The target is an FeS cluster biogenesis domain-containing protein.

Target sequence: MFTLSEAAAAQIKNSAKQSQSEGLPLRIAAKKNVDGSFHYGVGFEDKTKEEDLAFKSHDITILIAPQSIELLNGTEMDFVKMDDGEERFIFKNPNDPSYTAEDNKSEHNL

Starting antibody Fv, numbered sequentially along each chain: VH: QITLKESGPTLVKPTQTLTLTCTFSGFSSGQLFGPDSWIRQPPGKALEWLALIDDYDKKFNNPSLKSRLTVTKDTSKNQVVLTMTNMDPVDTATYYCARDKYLSAFEYWGQGTLVTVSS VL: DIQMTQSPSSLSTSVGDRVTITCRASQGVGSWFAWYQQKPGKAPKLLIYEADSLESGVASRFSGSGSGTDFTFTISSLQPEDVATYFCQQSYIGLYTFGQGTKLEIK

Modelled complex:
């Protein structure tokens, strides 16, 4: 199951306000490249399909297309302060080799 | 209104390194979480995807060109930079930056910049 | 590497006609598929994403269908402003591959 942290949900709500997207679902996508690496896409969207996985996390409607469901299983999206002081979103995804390689350190995924 | 604009040289000599910058404007930070890509189109030919970078420091280069390509992102400047080494006349093309719609399609495109590689 | 075979390479037809363009992927791509319009000297414009989803602000006469390997793009009633080259694109497994295009003209 995919989840938002409390910090991520707060920052997503702030981002929705800044972009005039309040109340819109948030679409989360993951893709596995041919070399096994992952990359992610996130955006506010008002269109849904019947095959989408749809649910709420912290009052945000989350949409995940079928192709991304298993890739995102067990993922928490978080918003954290990095060692350099920069704040950014990260994906704590047990299916992503770059996250599992770094799971015993304070550094965030690349 | 979101816009993307490519900048850099329009003429490059063979073996030189090309550096192109894509600058984003007219967007709010919370609206655009998608990856950014570089795509080229040789005159009269199909589009070829080159590389992507997302907001989570994940990068992926087209394997056929991977050793020649470096992509970086500077969110404070709203810029994505492509570096392509060892340019050859076959690399003559219009170069576009584009923003992906949830890893499925390119929703926003720059207007493109023609790069000619010749002596 | 996933190859895209787009047909026809060119098409000339009349205003009001139904236009059909097809693409075949060399292997299954699910619904990771898109259609673009490109006019001379301009960047591509996204029309259809995820095989059949109409991009915001795109006219309802444009549609897409298909899954797996065979995809179809349709203009229900051709308009003068639809003269352009149309491209298909797959986005399966992190490699984006484009069709060679179909040049659409009005006779």
């Amino acid at each position: 199951m995919f989840t938002l942290s409390e910090a991520a949900a707060a920052q997503i709500k702030n981002s929705a306000k800044q972009s005039q997207s309040e109340g819109l679902p948030l679409r989360i996508a993951a893709k596995k490249n041919v070399d096994g690496s992952f990359h992610y896409g996130v955006g506010f969207e008002d269109k849904t399909k019947e095959e989408d996985l749809a649910f709420k996390s912290h009052d945000i409607t989350i949409l995940i297309a079928p192709q991304s469901i298993e890739l995102l299983n067990g993922t928490e999206m978080d918003f954290v302060k990095m060692d350099d002081g920069e704040e950014r979103f990260i994906f704590k995804n047990p299916n992503d080799p770059s996250y599992t390689a770094e799971d015993n350190k304070s550094e965030h995924n690349l | 209104q979101i816009t993307l604009k490519e900048s850099g040289p329009t003429l490059v000599k063979p073996t030189q390194t090309l550096t192109l910058t894509c600058t984003f404007s007219g967007f709010s930070s919370g609206q655009l979480f998608g990856p950014d890509s570089w795509i080229r189109q040789p005159p009269g030919k199909a589009l070829e995807w080159l590389a992507l970078i997302d907001d989570y420091d994940k990068k992926f280069n087209n394997p056929s060109l991977k050793s020649r390509l470096t992509v970086t992102k500077d969110t404070s400047k709203n810029q994505v930079v492509l570096t392509m080494t060892n340019m050859d006349p076959v690399d003559t093309a219009t170069y576009y930056c584009a923003r992906d719609k949830y890893l499925s399609a390119f929703e926003y495109w720059g207007q493109g910049t023609l790069v000619t590689v010749s002596s | 590497d996933i190859q895209m075979t787009q047909s026809p390479s060119s098409l000339s037809t009349s205003v009001g006609d139904r236009v059909t363009i097809t693409c075949r992927a060399s292997q299954g791509v699910g619904s990771w598929f898109a259609w673009y319009q490109q006019k001379p000297g301009k960047a591509p414009k996204l029309l259809i994403y995820e095989a059949d989803s109409l991009e915001s602000g795109v006219a309802s006469r444009f549609s897409g269908s298909g899954s797996g390997t065979d995809f179809t793009f349709t203009i229900s009633s051709l308009q003068p402003e639809d003269v352009a080259t149309y491209f298909c694109q797959q986005s399966y497994i992190g490699l984006y591959t484009f069709g060679q295009g179909t040049k659409l003209e009005i006779k």

None of these binders has been made or tested, so every structure and binding effect is a prediction.

What would you expect heavy G30N, heavy L103W and light W32N together to do to binding, if anything?

Prediction: Probably weaken it. Heavy L103 lies against target A29, A30, K31, H39, Y40 and G41. Tryptophan loses A29, A30 and G41, and the binder shifts, suggesting that the ring is too bulky. Both new asparagines form hydrogen bonds, but the packing of light W32 is gone, so the blame may be shared. The starting design remains the baseline.

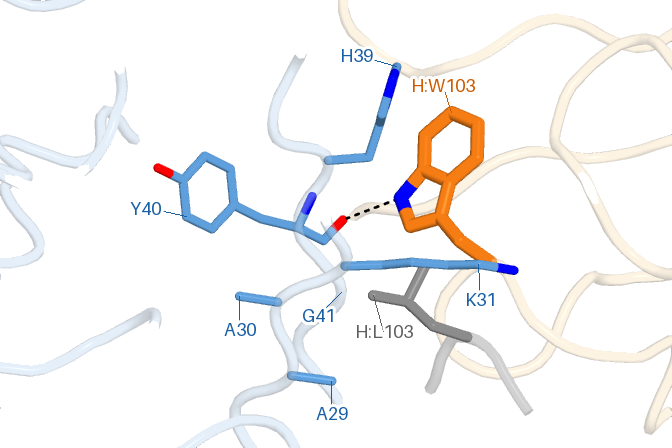
Heavy L103W beside target A29, K31, H39 and Y40, with the old side chain gray, the new one orange and the target's residues blue. Throughout, dashed lines are the polar contacts of just the one model drawn; some don't hold up in repeat predictions, and the text doesn't count them.

Is binding gained or reduced with heavy D57L and light Y96F?

Prediction: Neither; it is about unchanged. Leucine gives up the salt bridge from heavy D57 to target R88, while either ring at light 96 only grazes target K31. That bridge appears dispensable, and the baseline stays.

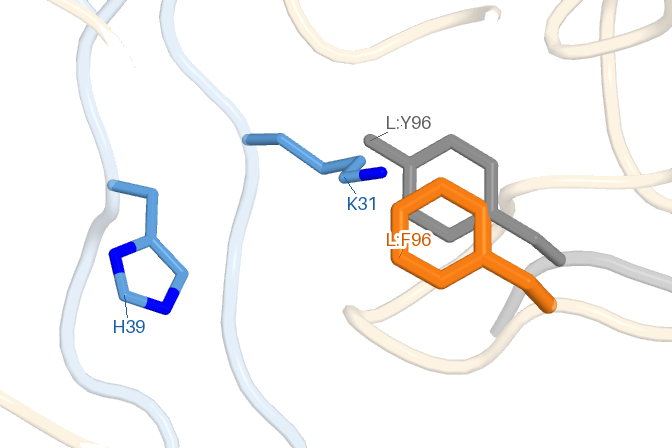
Light Y96F with target K31 and H39.

Is light S53R harmful or helpful?

Prediction: Neither, apparently. Serine's hydrogen bond to target K49 gives way to packing. Neighbouring light residues lose polar contacts while heavy K58 gains packing, perhaps in compensation. The replacement is not kept.

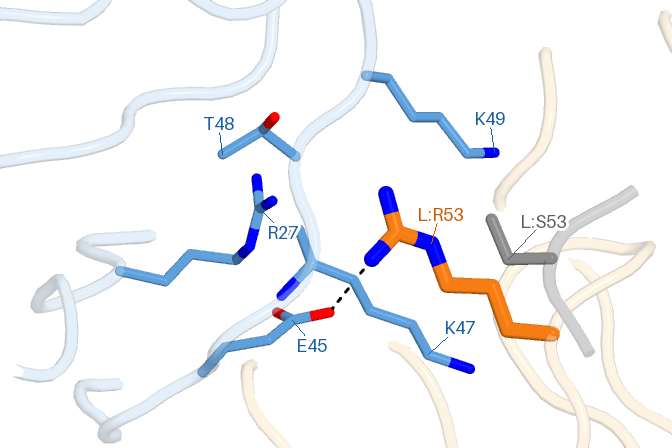
Light S53R near target E45, K47 and K49.

How would you expect heavy G30S with heavy L103V to affect binding?

Prediction: Probably very little. Heavy S30 adds a backbone hydrogen bond with target F44, and valine keeps all of leucine's partners except target G41. A smaller aliphatic side chain seems acceptable at heavy 103, but the baseline stands.

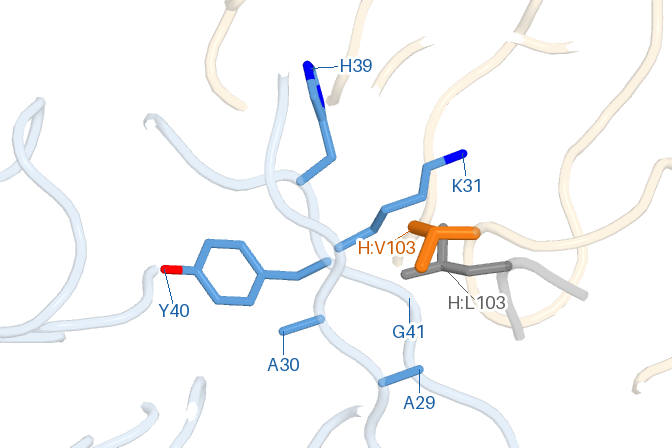
Heavy L103V among target A29, A30, K31, H39, Y40 and G41.

Does binding rise or fall with light W32H?

Prediction: Neither; it holds about level. Tryptophan rests against target K31 and Q67, whereas histidine keeps only Q67 and adds a hydrogen bond to it. The polar contact may offset the smaller ring. Tryptophan stays in the baseline.

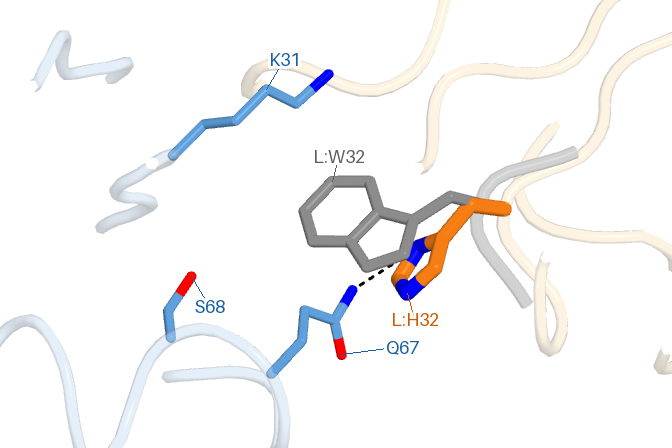
Light W32H with target K31, Q67 and S68.

Are heavy D54F, light E55K and light I93T harmful or helpful together?

Prediction: Neither, apparently. Heavy 54 trades a hydrogen bond to the backbone of target Y40 for packing against target H39. Light 55 loses a marginal contact with target K47, and light 93 loosens its hold on target V34. Gains and losses may cancel, and none of the three is kept.

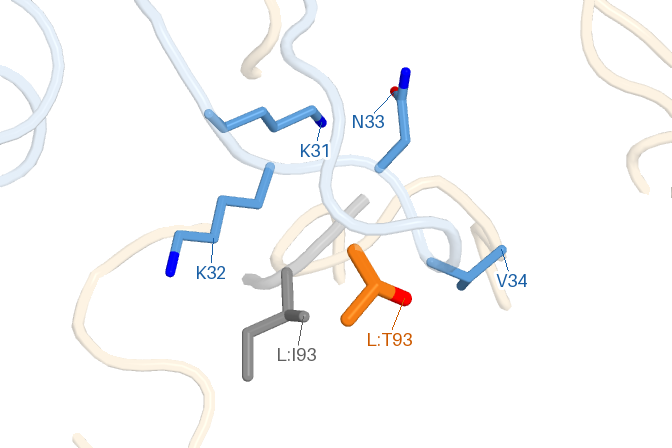
Light I93T beside target K31, K32, N33 and V34.

What should heavy F33R with light D52G do to the strength of binding?

Prediction: Probably weaken it. Heavy F33 packs against target V42 and shares a backbone hydrogen bond with it, while arginine hardly makes contact. Glycine also removes the salt bridge from light D52 to target K49. Either loss could matter, and both replacements are dropped.

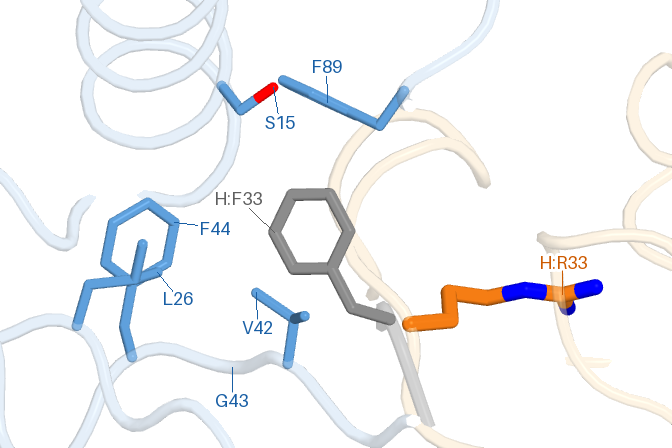
Heavy F33R near target L26, V42, F44 and F89.

Is binding gained or reduced with heavy F33W, Y56L and L103Y?

Prediction: Greatly reduced. In the baseline, these three positions cover much of the target's strand surface, including A29, Y40, V42, F89 and F91. The new design cannot be placed reliably on the target, so no new contacts explain the result, though crowding by the two larger side chains is plausible. The baseline holds.

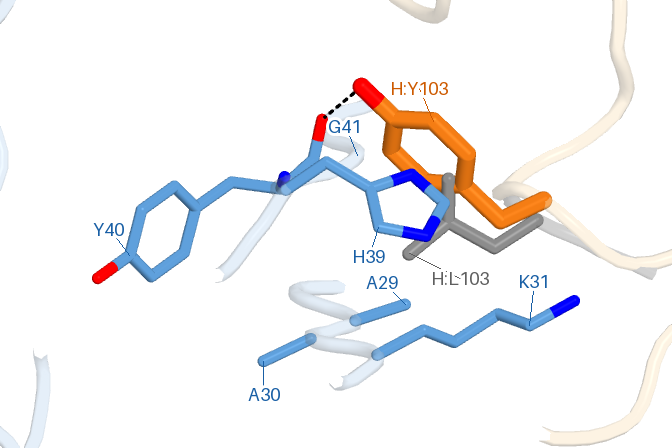
Heavy L103Y with target A29, K31, H39 and Y40.

Does light L54F help or harm?

Prediction: Neither, apparently. Both residues hydrogen-bond to target K47 through their own backbone, which probably explains why the side chain matters little. Leucine stays.

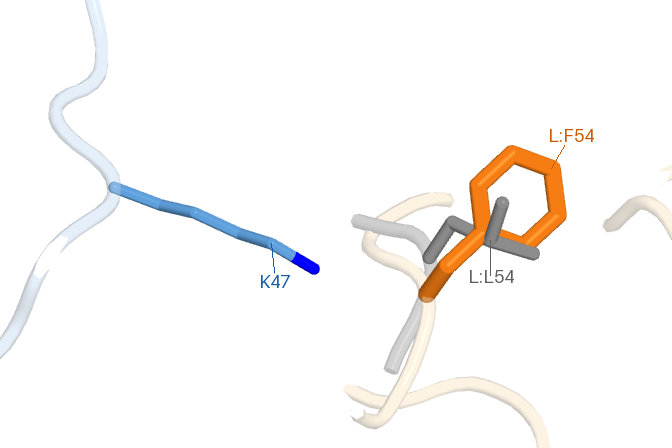
Light L54F beside target K47.

What effect on binding, if any, would you expect from heavy D54Q and K58L?

Prediction: Probably a severe weakening. Heavy D54 bonds to the backbone of target Y40, and heavy K58 engages target H39, D96 and S98. The design has no dependable modelled pose to compare. Earlier designs lose the D96 and S98 links, and even heavy D54 itself, at little cost, so lysine's packing against H39 may be what counts. Neither replacement is kept.

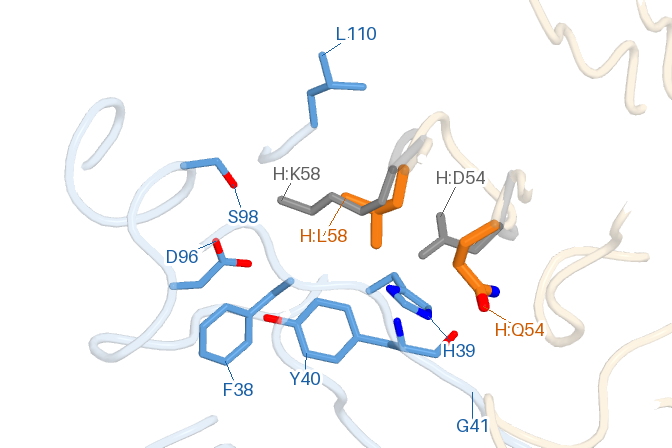
Heavy K58L and D54Q, laid onto the baseline pose, with target H39, Y40, D96 and S98.

Is binding gained or reduced with heavy Q31R, G34R and Y102K?

Prediction: Reduced. Heavy Y102 spreads across target R27, V42, G43 and E45. Lysine forms a salt bridge with E45 but covers less and brings positive charge close to R27, a likely cost. The arginines may contribute too: heavy 31 leaves target S19 for the backbone of target E87, and heavy 34 remains peripheral. The baseline is unchanged.

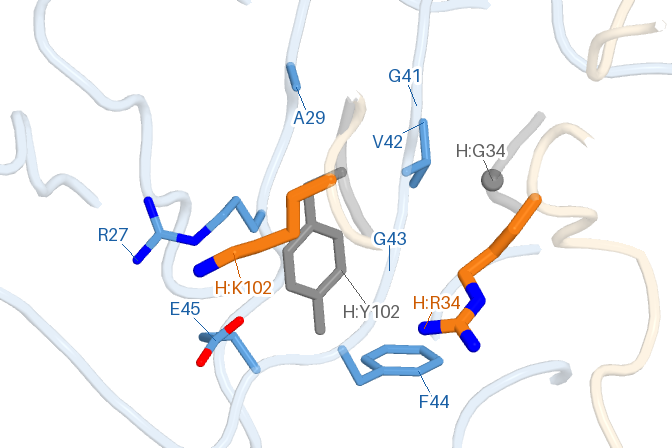
Heavy Y102K and G34R near target R27, V42 and E45.

Is heavy D57E harmful or helpful?

Prediction: Helpful, apparently. Yet glutamate loses aspartate's salt bridge to target R88 and finds no lasting partner, so its own contacts do not explain the gain. The benefit may be indirect, since heavy D54 now packs against target H39 and heavy Y56 bonds to the backbone of target I90. This design becomes the baseline.

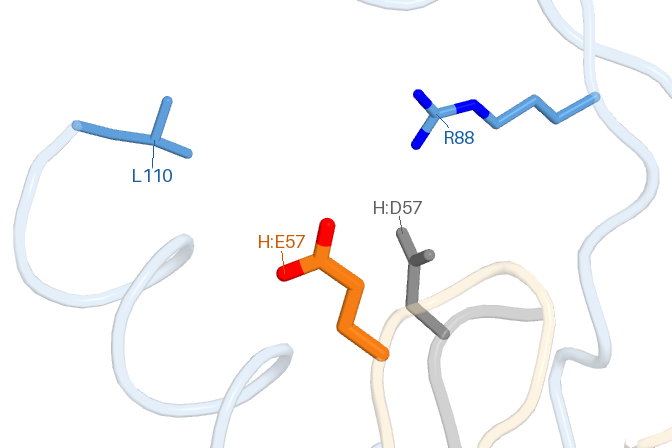
Heavy D57E with target R88 and L110.

What would you expect heavy F60Y and light L54K to do to binding?

Prediction: Probably weaken it. Heavy F60 lies across target N33, V34 and D35, while tyrosine retains only N33. Light 54 keeps its backbone bond to target K47. Farther away, heavy G30 and L32 lose backbone bonds with target F44 and V42, which may add to the cost. The pair is set aside.

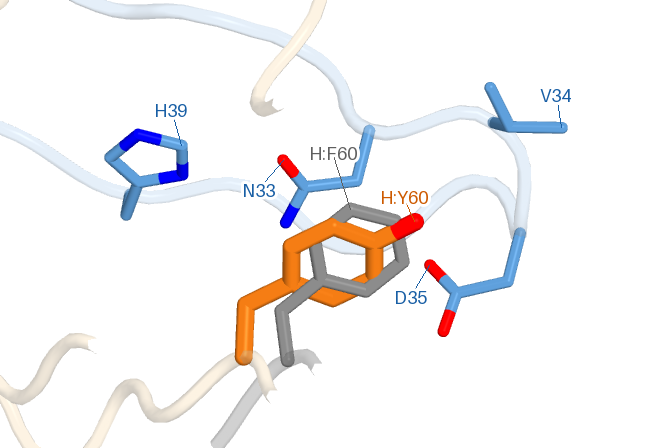
Heavy F60Y beside target N33, V34, D35 and H39.

Does binding rise or fall with heavy F33I, heavy F60L and light I93G?

Prediction: It rises. Heavy I33 keeps the backbone bond with target V42 and packs against V42, F89 and F91, a hydrophobic patch that should suit it. Heavy L60 keeps target N33 and exchanges V34 and D35 for H39. Light G93 swaps packing against target V34 for a backbone hydrogen bond, perhaps allowed by glycine's flexibility. Their contributions cannot be separated, and all three enter the baseline.

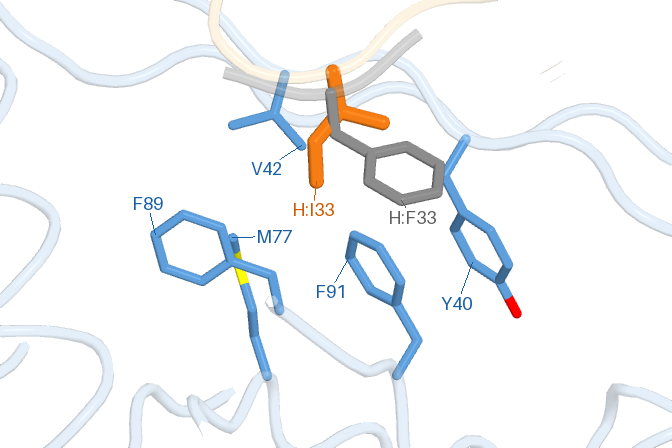
Heavy F33I among target Y40, V42, M77, F89 and F91.

Are heavy G30R and E57D harmful or helpful together?

Prediction: Helpful, apparently. Arginine keeps glycine's backbone bond with target F44, lays its long side chain against target L24 and F44, and forms a salt bridge with target D46. Heavy 57 has no stable partner as either acid. The contacts point to arginine, although it is never tried alone. Both replacements are carried forward.

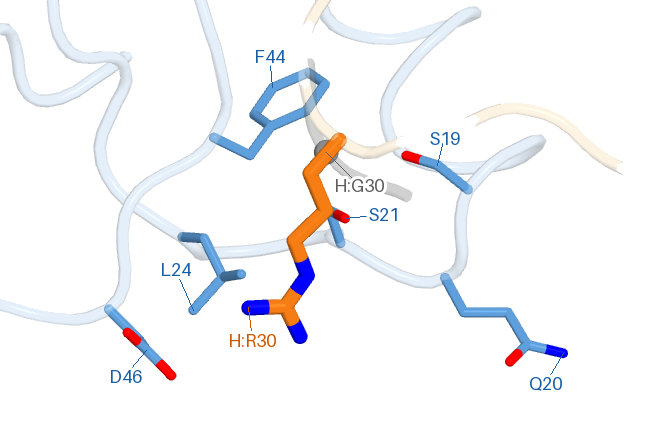
Heavy G30R with target L24, F44 and D46.

What, if anything, should light S91A do to binding?

Prediction: Probably nothing. Alanine loses the hydroxyl's hydrogen bond to target K31 but retains the backbone one, which appears sufficient. The baseline keeps serine.

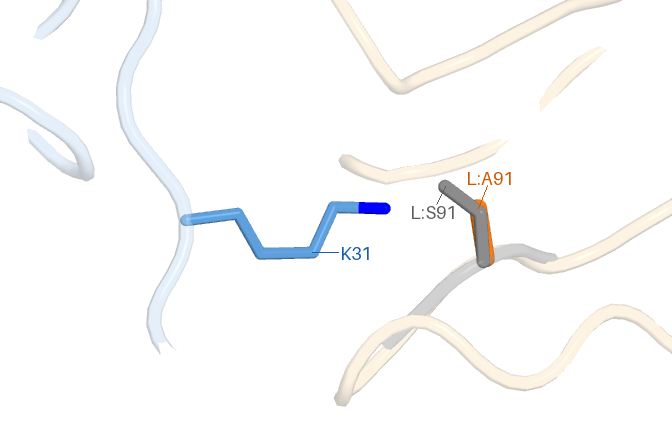
Light S91A beside target K31.

Is binding gained or reduced with heavy L60F and Y102R?

Prediction: Sharply reduced. Heavy F60 regains target V34 and D35 in place of H39. Heavy R102, like lysine earlier, pairs with target E45 but sits against positively charged target R27, and it loses tyrosine's bonds to the backbone of target G43 and F44. Heavy R30 also loses its salt bridge. Position 102 is the likelier culprit, though it is not isolated, and the baseline stands.

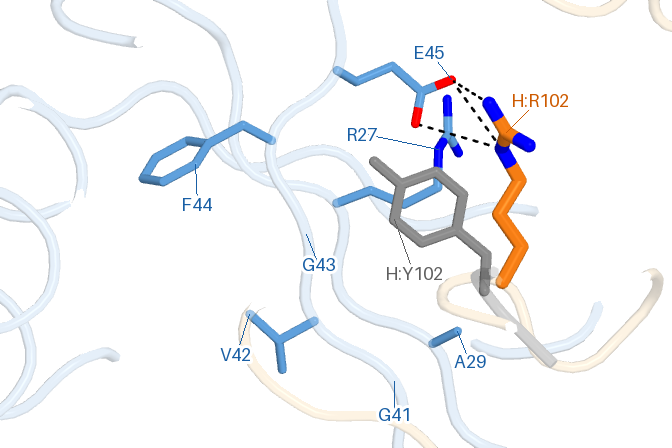
Heavy Y102R near target R27, G43, F44 and E45.

Do heavy R30L, heavy Q31V and light S91E help or harm?

Prediction: They apparently do great harm. Heavy L30 keeps the backbone bond but loses arginine's packing and its bridge to target D46, while heavy 31 stays marginal. Light E91 gains a salt bridge to target K31, yet both light 91 and heavy L103 lose their backbone bonds to that lysine. One new charge pair seems a poor exchange, and the design is dropped.

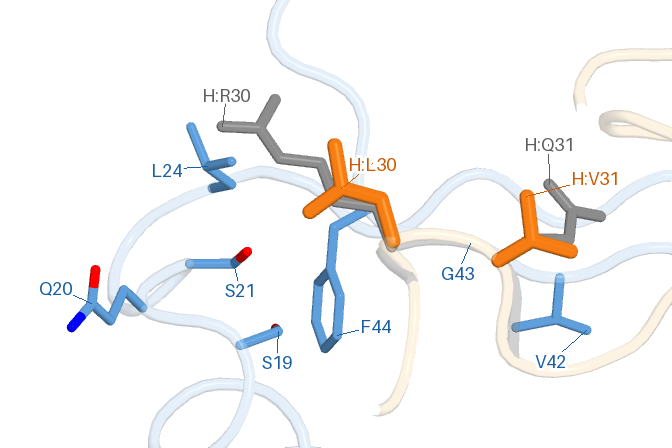
Heavy R30L and Q31V with target L24, V42, G43 and F44.

The best design overall carries heavy G30R, F33I and F60L and light I93G, with heavy 57 back at aspartate. It is predicted to bind far better than the start, and its interface is modelled with confidence.

Final sequence: VH: QITLKESGPTLVKPTQTLTLTCTFSGFSSRQLIGPDSWIRQPPGKALEWLALIDDYDKKLNNPSLKSRLTVTKDTSKNQVVLTMTNMDPVDTATYYCARDKYLSAFEYWGQGTLVTVSS VL: DIQMTQSPSSLSTSVGDRVTITCRASQGVGSWFAWYQQKPGKAPKLLIYEADSLESGVASRFSGSGSGTDFTFTISSLQPEDVATYFCQQSYGGLYTFGQGTKLEIK

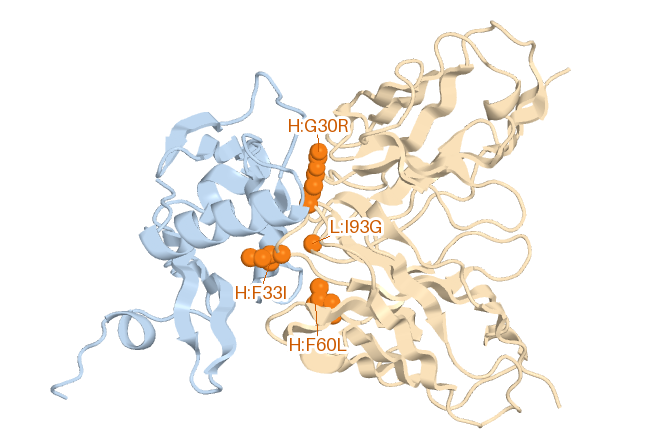
The whole final complex, with the target pale blue, the binder pale orange and the side chains that differ from the start as orange spheres.

What, then, does this target want from a binder? The predictions favor backbone hydrogen bonds supported by modestly sized hydrophobic side chains. Heavy 30, 32 and 33 pair with the backbone of target F44 and V42, and glycine at light 93 pairs with target V34. Isoleucine at heavy 33, leucine at heavy 60 and leucine or valine at heavy 103 suit the target's strands.

They also favor arginine at heavy 30 reaching target D46, tyrosine at heavy 56 against target F89, lysine at heavy 58 along target H39, and tyrosine at heavy 102 across target R27 and E45. Acidic light 50 and 52 complement target K49, while light 32, 53 and 54 allow some variation.

The predictions argue against positive charge at heavy 33 or 102, large rings at heavy 103, and salt bridges bought at the expense of backbone bonds, though each warning comes from designs with several replacements.